# Fitting a minibinder to a strand and helix of HypA

An exposed β-strand beside a helix poses a mixed chemical problem. A partner has to satisfy backbone hydrogen bonds, cover nonpolar side chains and accommodate the charges around them. Here that surface belonged to HypA, a hydrogenase maturation factor from Enterobacteriaceae.

Target sequence: MHELSLAFSVVELLEEQSKSQTFKRVTDVWIDIGALACIEPQALESGLRSASQGTLAQGARFHLRTQPASAWCFECQQPFSTPHHRGDCPRCGSHQIQVAKGDEMRLKEIAVE

The starting minibinder, 80 residues long: RRILKPLLEISRLKGYIIKMRARIKFKGNTIKAKIIVTIIDKNGEKKEFELDVELPNGSFEELEKIADEFEREVIKEYIQ

Structure prediction before any mutation:
């Protein structure tokens, strides 16, 4: 169910984008999923196909890829890769970091018509 | 057909849902964008934060960095 809710959010955002970018159809969507997210890729893909029915993304191909989780160090002003939701900056040891946000996913590219 | 790079992210943190997106328009070599971060708490209450960006001869990578920085600052300010 939570993957389906995310899928509806994706389609909603695609429809919003079509109004600002003037396109009628989405044929492909590339999505990066954080490695620490509690997102099952096959469930998300199924949800995306369901949520896209009757929309500009109907029949689109969804390309899902897991990426390493990242965090941001406010002292270094640089990102770093982390396998954990917690930790210190490996560069400077700072506790002033912002870690991965859980069910993180980002749309990287879309193919439109 | 065209390939576009949208700025669209959905995430969760400390029980909040965070949506970040941009409405991007190109005018000549200038990128004009409105970056929108929506924070949704556990009760479903929404707060939206907007930043207008104009980048003469800018790149998507520059816009992406600005959007990521804006999101980080909003999170820092409004999510403990």
């Amino acid at each position: 169910m939570h993957e389906l809710s995310l899928a509806f959010s994706v389609v909603e955002l695609l429809e919003e984008q079509s109004k600002s970018q003037t396109f009628k159809r989405v044929t492909d969507v590339w999505i990066d999923i954080g490695a620490l997210a509690c997102i099952e890729p096959q469930a998300l893909e199924s949800g995306l196909r369901s949520a896209s029915q009757g929309t500009l993304a109907q029949g689109a191909r969804f390309h899902l890829r897991t990426q390493p989780a990242s965090a941001w160090c406010f002292e270094c002003q640089q990102p770093f890769s982390t396998p954990h939701h917690r930790g210190d900056c490996p560069r400077c040891g700072s506790h002033q970091i912002q870690v991965a946000k859980g069910d993180e996913m980002r749309l990287k590219e879309i193919a439109v018509e | 057909r065209r390939i576009l790079k949208p700025l669209l992210e959905i995430s969760r943190l400390k029980g909040y849902i965070i949506k970040m997106r941009a409405r991007i328009k190109f005018k000549g070599n200038t990128i004009k964008a409105k970056i929108i971060v929506t924070i949704i708490d556990k009760n479903g209450e929404k707060k939206e934060f907007e930043l207008d960006v104009e980048l003469p001869n800018g790149s998507f990578e520059e816009l992406e960095k600005i959007a990521d920085e804006f999101e980080r600052e909003v999170i820092k300010e409004y999510i403990q």

Binding was never measured, and every structure and outcome described here came from computational prediction. Each mutant was compared with its parent, the best design up to that point.

## S11W/R72L

Binder S11, in strand 2, lay against target E104, while R72, in the binder's helix, touched target W72, F74 and Q98. The pair of substitutions was predicted to be severely damaging. No reliable complex emerged, so neither the bulky tryptophan nor the lost arginine could be singled out.

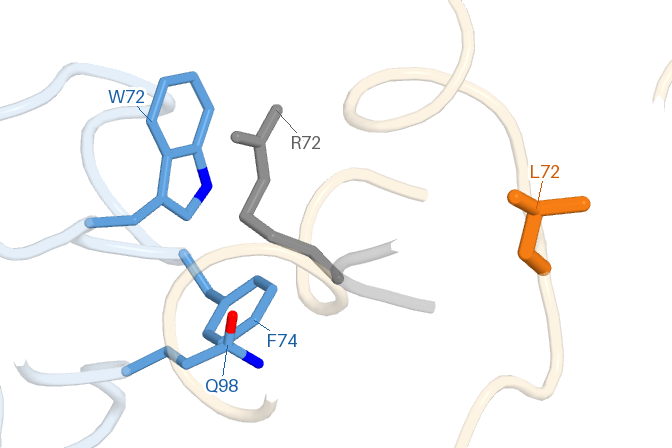
R72L superposed on the parent's pose near target W72, F74 and Q98, with the old side chain gray, the new one orange and target residues blue. Here and below, any dashes link polar atoms that lie close in one sampled model; the description keeps to bonds found in a majority of the models.

## L4G/I10N/K25L

Binder L4, in strand 1, touched target Q21, F23, I110 and V112; I10, in strand 2, touched target S9, V10, L13 and M105. K25, in strand 3, had no steady partner. The mutant scored about level with the parent, which was retained. It docked differently, with G4 and N10 disengaged and L25 against target K108, so it said little about what the original pose needed.

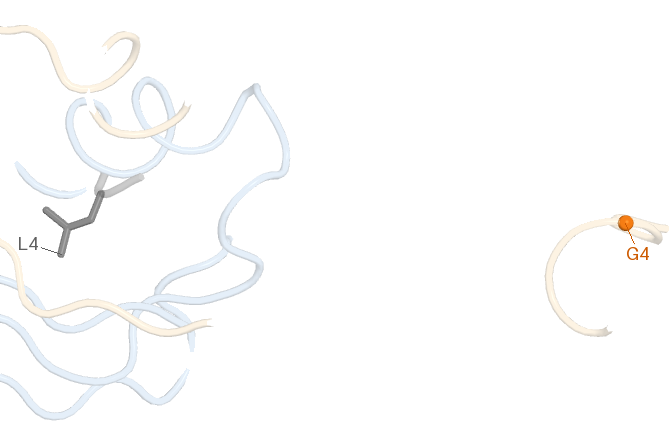
L4G, with the parent binder superposed on the mutant.

## L13K/R21M/R72K

Binder L13, in strand 2, had no lasting contact, R21 in strand 3 formed a salt bridge with target E16, and R72 touched target W72, F74 and Q98. The combination was predicted to be tolerated but was not adopted. K13 paired with target D103, M21 met target L13, and binder positions 72, 75 and 76 lost their contacts. Either those helix contacts mattered little or the gains offset them.

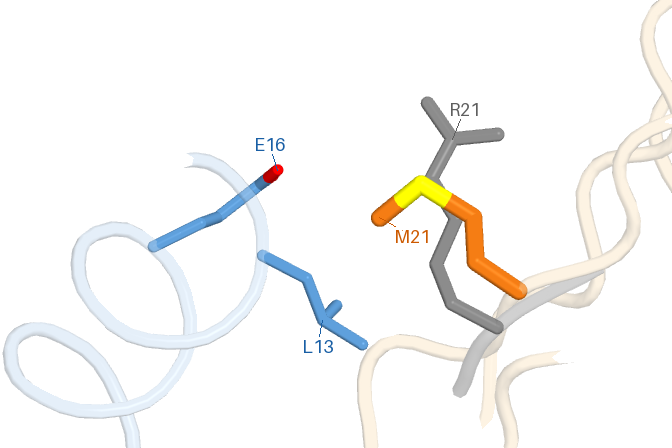
R21M beside target L13 and E16.

## K5W/F26T/R72I

Binder loop residue K5 grazed target K108 and E109, F26 in strand 3 had no steady partner, and R72 rested on target W72, F74 and Q98. Predicted affinity decreased sharply. The binder could not be placed with confidence. Both mutants with an aliphatic residue at 72 had fared badly, but neither isolated that change.

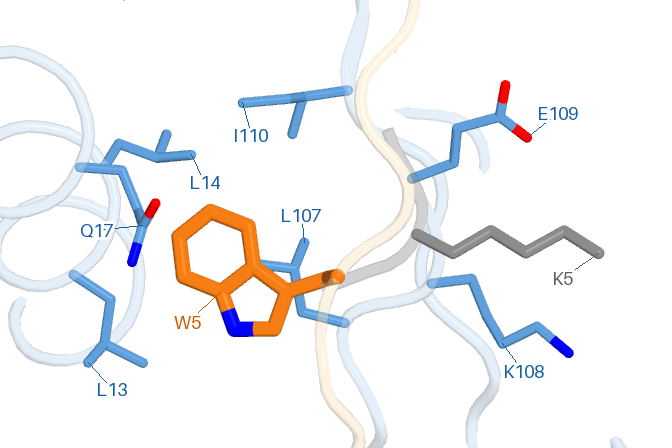
K5W with target L13, L14, Q17, L107, K108, E109 and I110.

## L4K/K25A

Binder L4 sat among target Q21, F23, I110 and V112 and paired its backbone with target I110, whereas K25 was unengaged. This mutant scored far below the parent. K4 touched target E109 instead, and R1 replaced R2 as the backbone partner of target V112. A charge probably suited the nonpolar patch poorly and displaced strand 1.

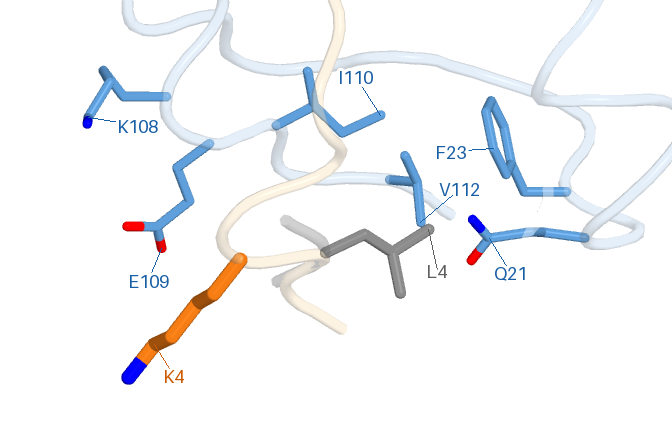
L4K with target Q21, F23, K108, E109, I110 and V112.

## R2I/R23L

Binder R2, in strand 1, hydrogen-bonded to the backbones of target T22 and V112, and R23, in strand 3, formed a salt bridge with target E16. The mutant outperformed the parent in silico and replaced it. I2 kept the backbone bond to target V112, and L23 lay against target E16. Binder L8, I10 and K25 gained target V10, L6 and S20, respectively, although L4 and I10 shed some other contacts. A better fit along the target helix may have outweighed the lost salt bridge.

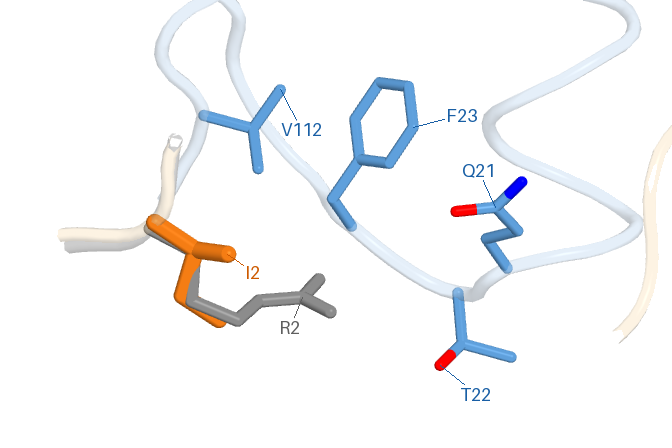
R2I with target Q21, T22, F23 and V112.

## R12D/A22R

Binder R12, in strand 2, only brushed target A37 and D103, and A22, in strand 3, made a backbone hydrogen bond to target Q17. The changes were predicted to be highly damaging, and left no dependable pose. Aspartate may have been repelled by target D103, or arginine may have been too large to replace alanine.

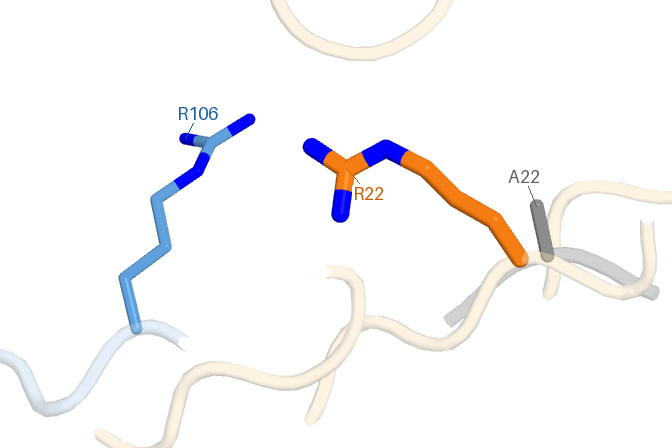
A22R superposed on the parent's pose, with target R106.

## E9D/L23W

Binder E9, in strand 2, paired with target R106 while lying near the like charge of target E104; L23 touched target E16. Predicted affinity fell steeply. D9 kept the salt bridge and W23 reached target E16 and S20, but L8 lost target V10 and K25 lost target S20. These modest shifts did not explain so large a drop.

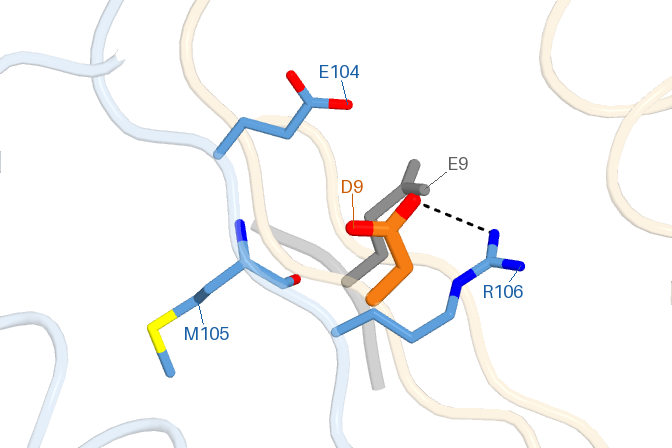
E9D with target E104, M105 and R106.

## L8M/I24L

Binder L8, in strand 2, nestled against target V10, L13 and L107, and I24, in strand 3, made backbone hydrogen bonds to target Q17, S20 and Q21. The mutant underperformed in silico. M8 exchanged target V10 for L14 and Q17, while L24 merely skimmed target S20 and Q21. Weaker hydrogen bonding to the helix may have contributed.

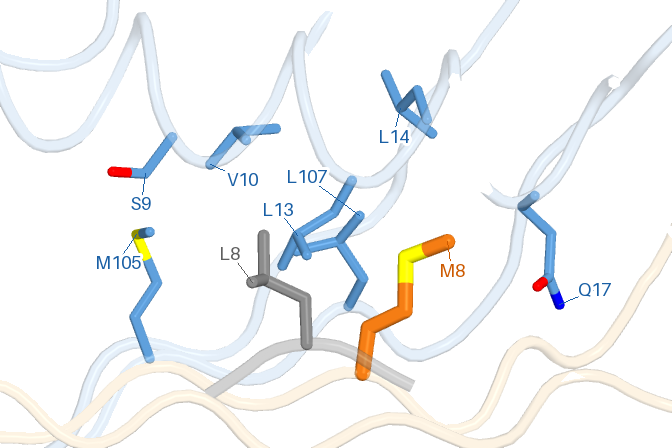
L8M with target S9, V10, L13, L14, Q17, M105 and L107.

## L4I/I24P

Binder L4 covered target F23, I110 and V112, and I24 hydrogen-bonded to target Q17, S20 and Q21. This pair scored below the parent. I4 preserved the leucine's contacts and added target Q21, which P24 scarcely reached. Proline lacks an amide hydrogen and may have disturbed strand 3, though its effect was not isolated.

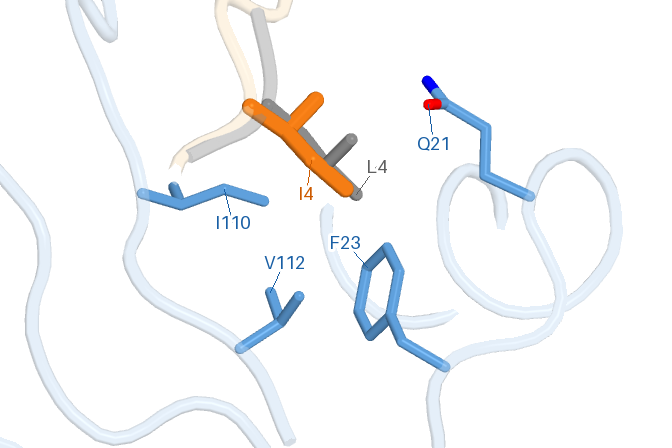
L4I with target Q21, F23, I110 and V112.

## I3W/R21F/A22W

Binder I3, in strand 1, touched target W30, E109 and A111. R21 engaged target L13 and E16, and A22 bonded to target Q17. Introducing the aromatics was predicted to be very damaging. No credible complex formed, perhaps because the rings crowded the interface or the binder's own fold.

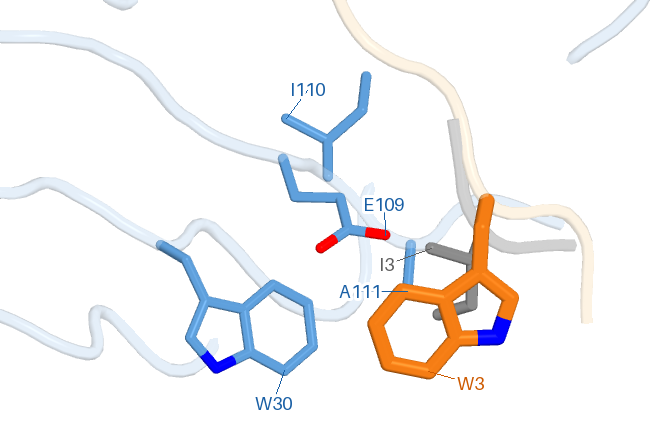
I3W with target W30, E109, I110 and A111.

## I2F/L23M/E64R

Binder I2 paired with the backbone of target V112, L23 touched target E16, and helix residue E64 formed a salt bridge with target R106. The mutant greatly underperformed in silico, and its placement was uncertain. Repulsion between R64 and target R106 was one plausible cause.

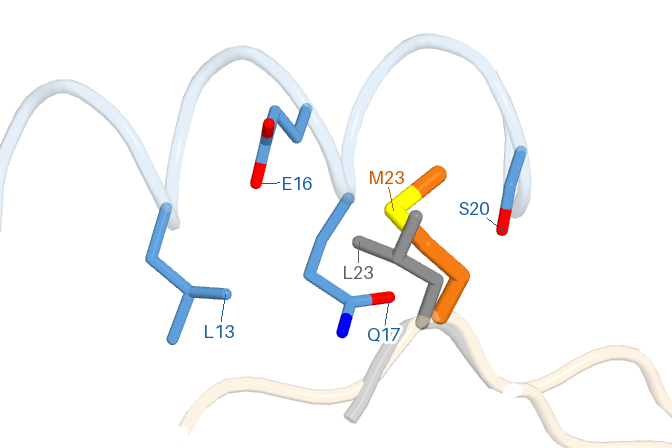
L23M superposed on the parent's pose, with target L13, E16, Q17 and S20.

## I2L/I3L

Binder I2 held the backbone of target V112, and I3 lay across target W30, E109 and A111. Predicted affinity decreased markedly. The binder adopted another pose, with neither leucine steadily engaged. Leucine favors strands less than isoleucine does, which may have mattered when both neighbors changed together.

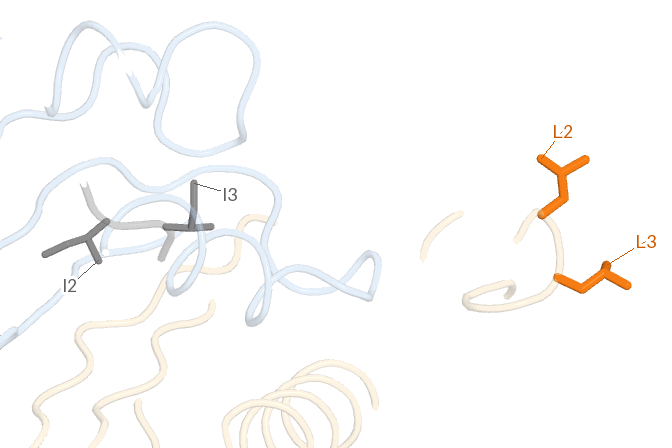
I2L and I3L, with the parent binder superposed on the mutant.

## P6W/L7I/I17S

Binder loop residue P6 rested on target L107, E109 and I110. L7 grazed target L13 and R106, and I17, in strand 3, had no steady partner. The mutant scored far below the parent. W6 reached target L13, Q17 and L107 and the backbone of target K108, while I7 and S17 were unengaged and E64 lost its salt bridge to target R106. Replacing the rigid proline may have reshaped the loop.

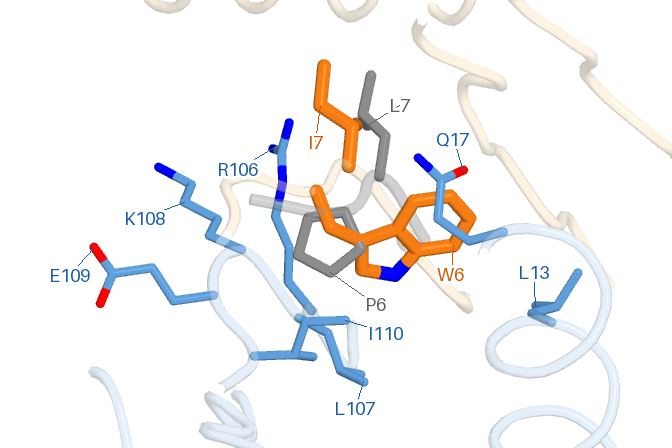
P6W and L7I with target L13, Q17, R106, L107, K108, E109 and I110.

## K5P/K19I

Binder K5 lightly touched target K108 and E109, and K19, in strand 3, hydrogen-bonded to target S9. The substitutions were predicted to be strongly damaging. P5 still brushed target K108, but I19 had no stable contact. The lost hydrogen bond or a stiffened loop could have been responsible.

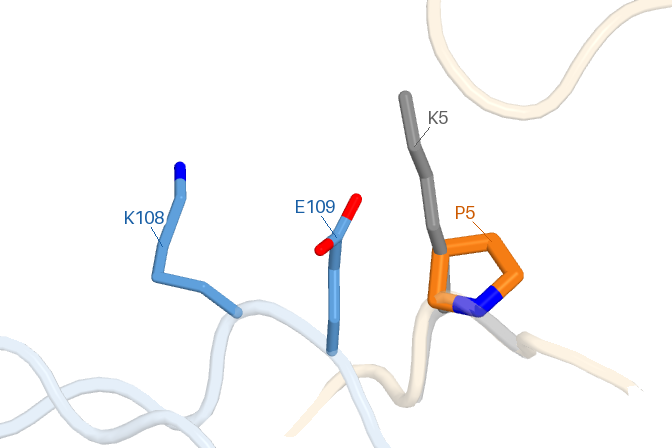
K5P with target K108 and E109.

## I3R/L8I/E62Q

Binder I3 touched target W30, E109 and A111, L8 touched target V10, L13 and L107, and helix residue E62 had no steady partner. The combination was predicted to be advantageous and became the parent. R3 stayed against target W30 and added a salt bridge to target E109. I8 contacted target L13, Q17 and L107, Q62 remained unengaged, and K19 gained a salt bridge to target E12. Better charge pairing probably helped, although no substitution was tested alone.

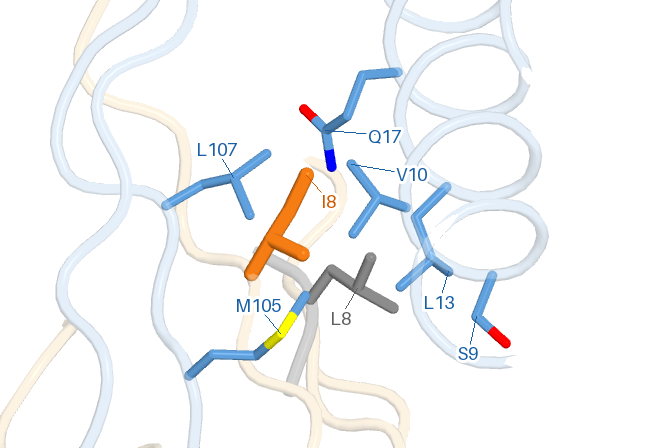
L8I with target S9, V10, L13, Q17, M105 and L107.

## R3V/A22Y/D68E

Binder R3 engaged target W30 and E109, A22 bonded to target Q17, and helix residue D68 paired with target R106. Predicted affinity dropped sharply, and no trustworthy pose remained. Every mutant that enlarged A22 ended this way, suggesting limited room there, though other changes always came with it.

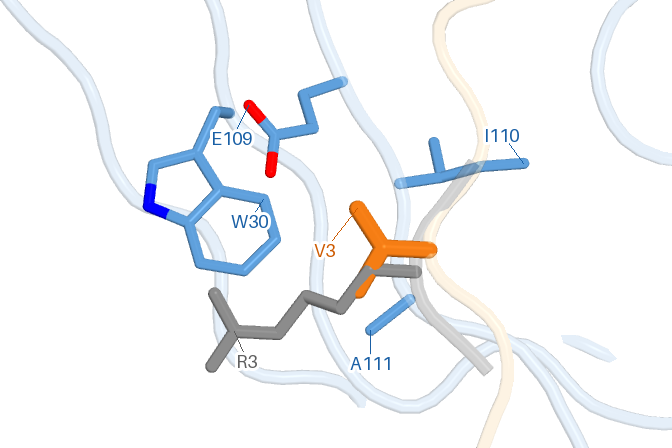
R3V with target W30, E109, I110 and A111.

## What HypA wanted from a binder

The best design carried R2I/I3R/L8I/R23L/E62Q and scored above the starting design, with a confidently predicted interface.

Its sequence: RIRLKPLIEISRLKGYIIKMRALIKFKGNTIKAKIIVTIIDKNGEKKEFELDVELPNGSFEQLEKIADEFEREVIKEYIQ

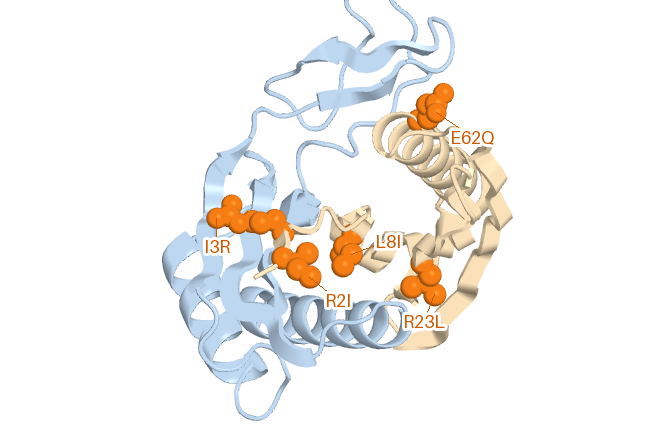
The final complex, with HypA pale blue, the binder pale orange and side chains that differ from the start as orange spheres.

The predictions favored backbone pairing of binder positions 2, 4, 8 and 10 with target V112, I110, L107 and M105, respectively. In this pose, aliphatic side chains suited those positions, with L4 on the patch around target F23, I8 and I10 against the target helix, and P6 in the connecting loop. Leucine at 23 also lay along that helix.

Complementary charges surrounded this core. Binder R1, R3, K19 and R21 met target D28, E109, E12 and E16, respectively, while the acidic binder residues E9, E64 and D68 converged on target R106.

The predictions disfavored mutants with lysine at binder position 4, bulk at 22, a positive charge at 64, a replacement for I24, an altered K5–P6 loop or added tryptophans along the interface. Each of these cautions rested on combined substitutions, so none was established for a single residue.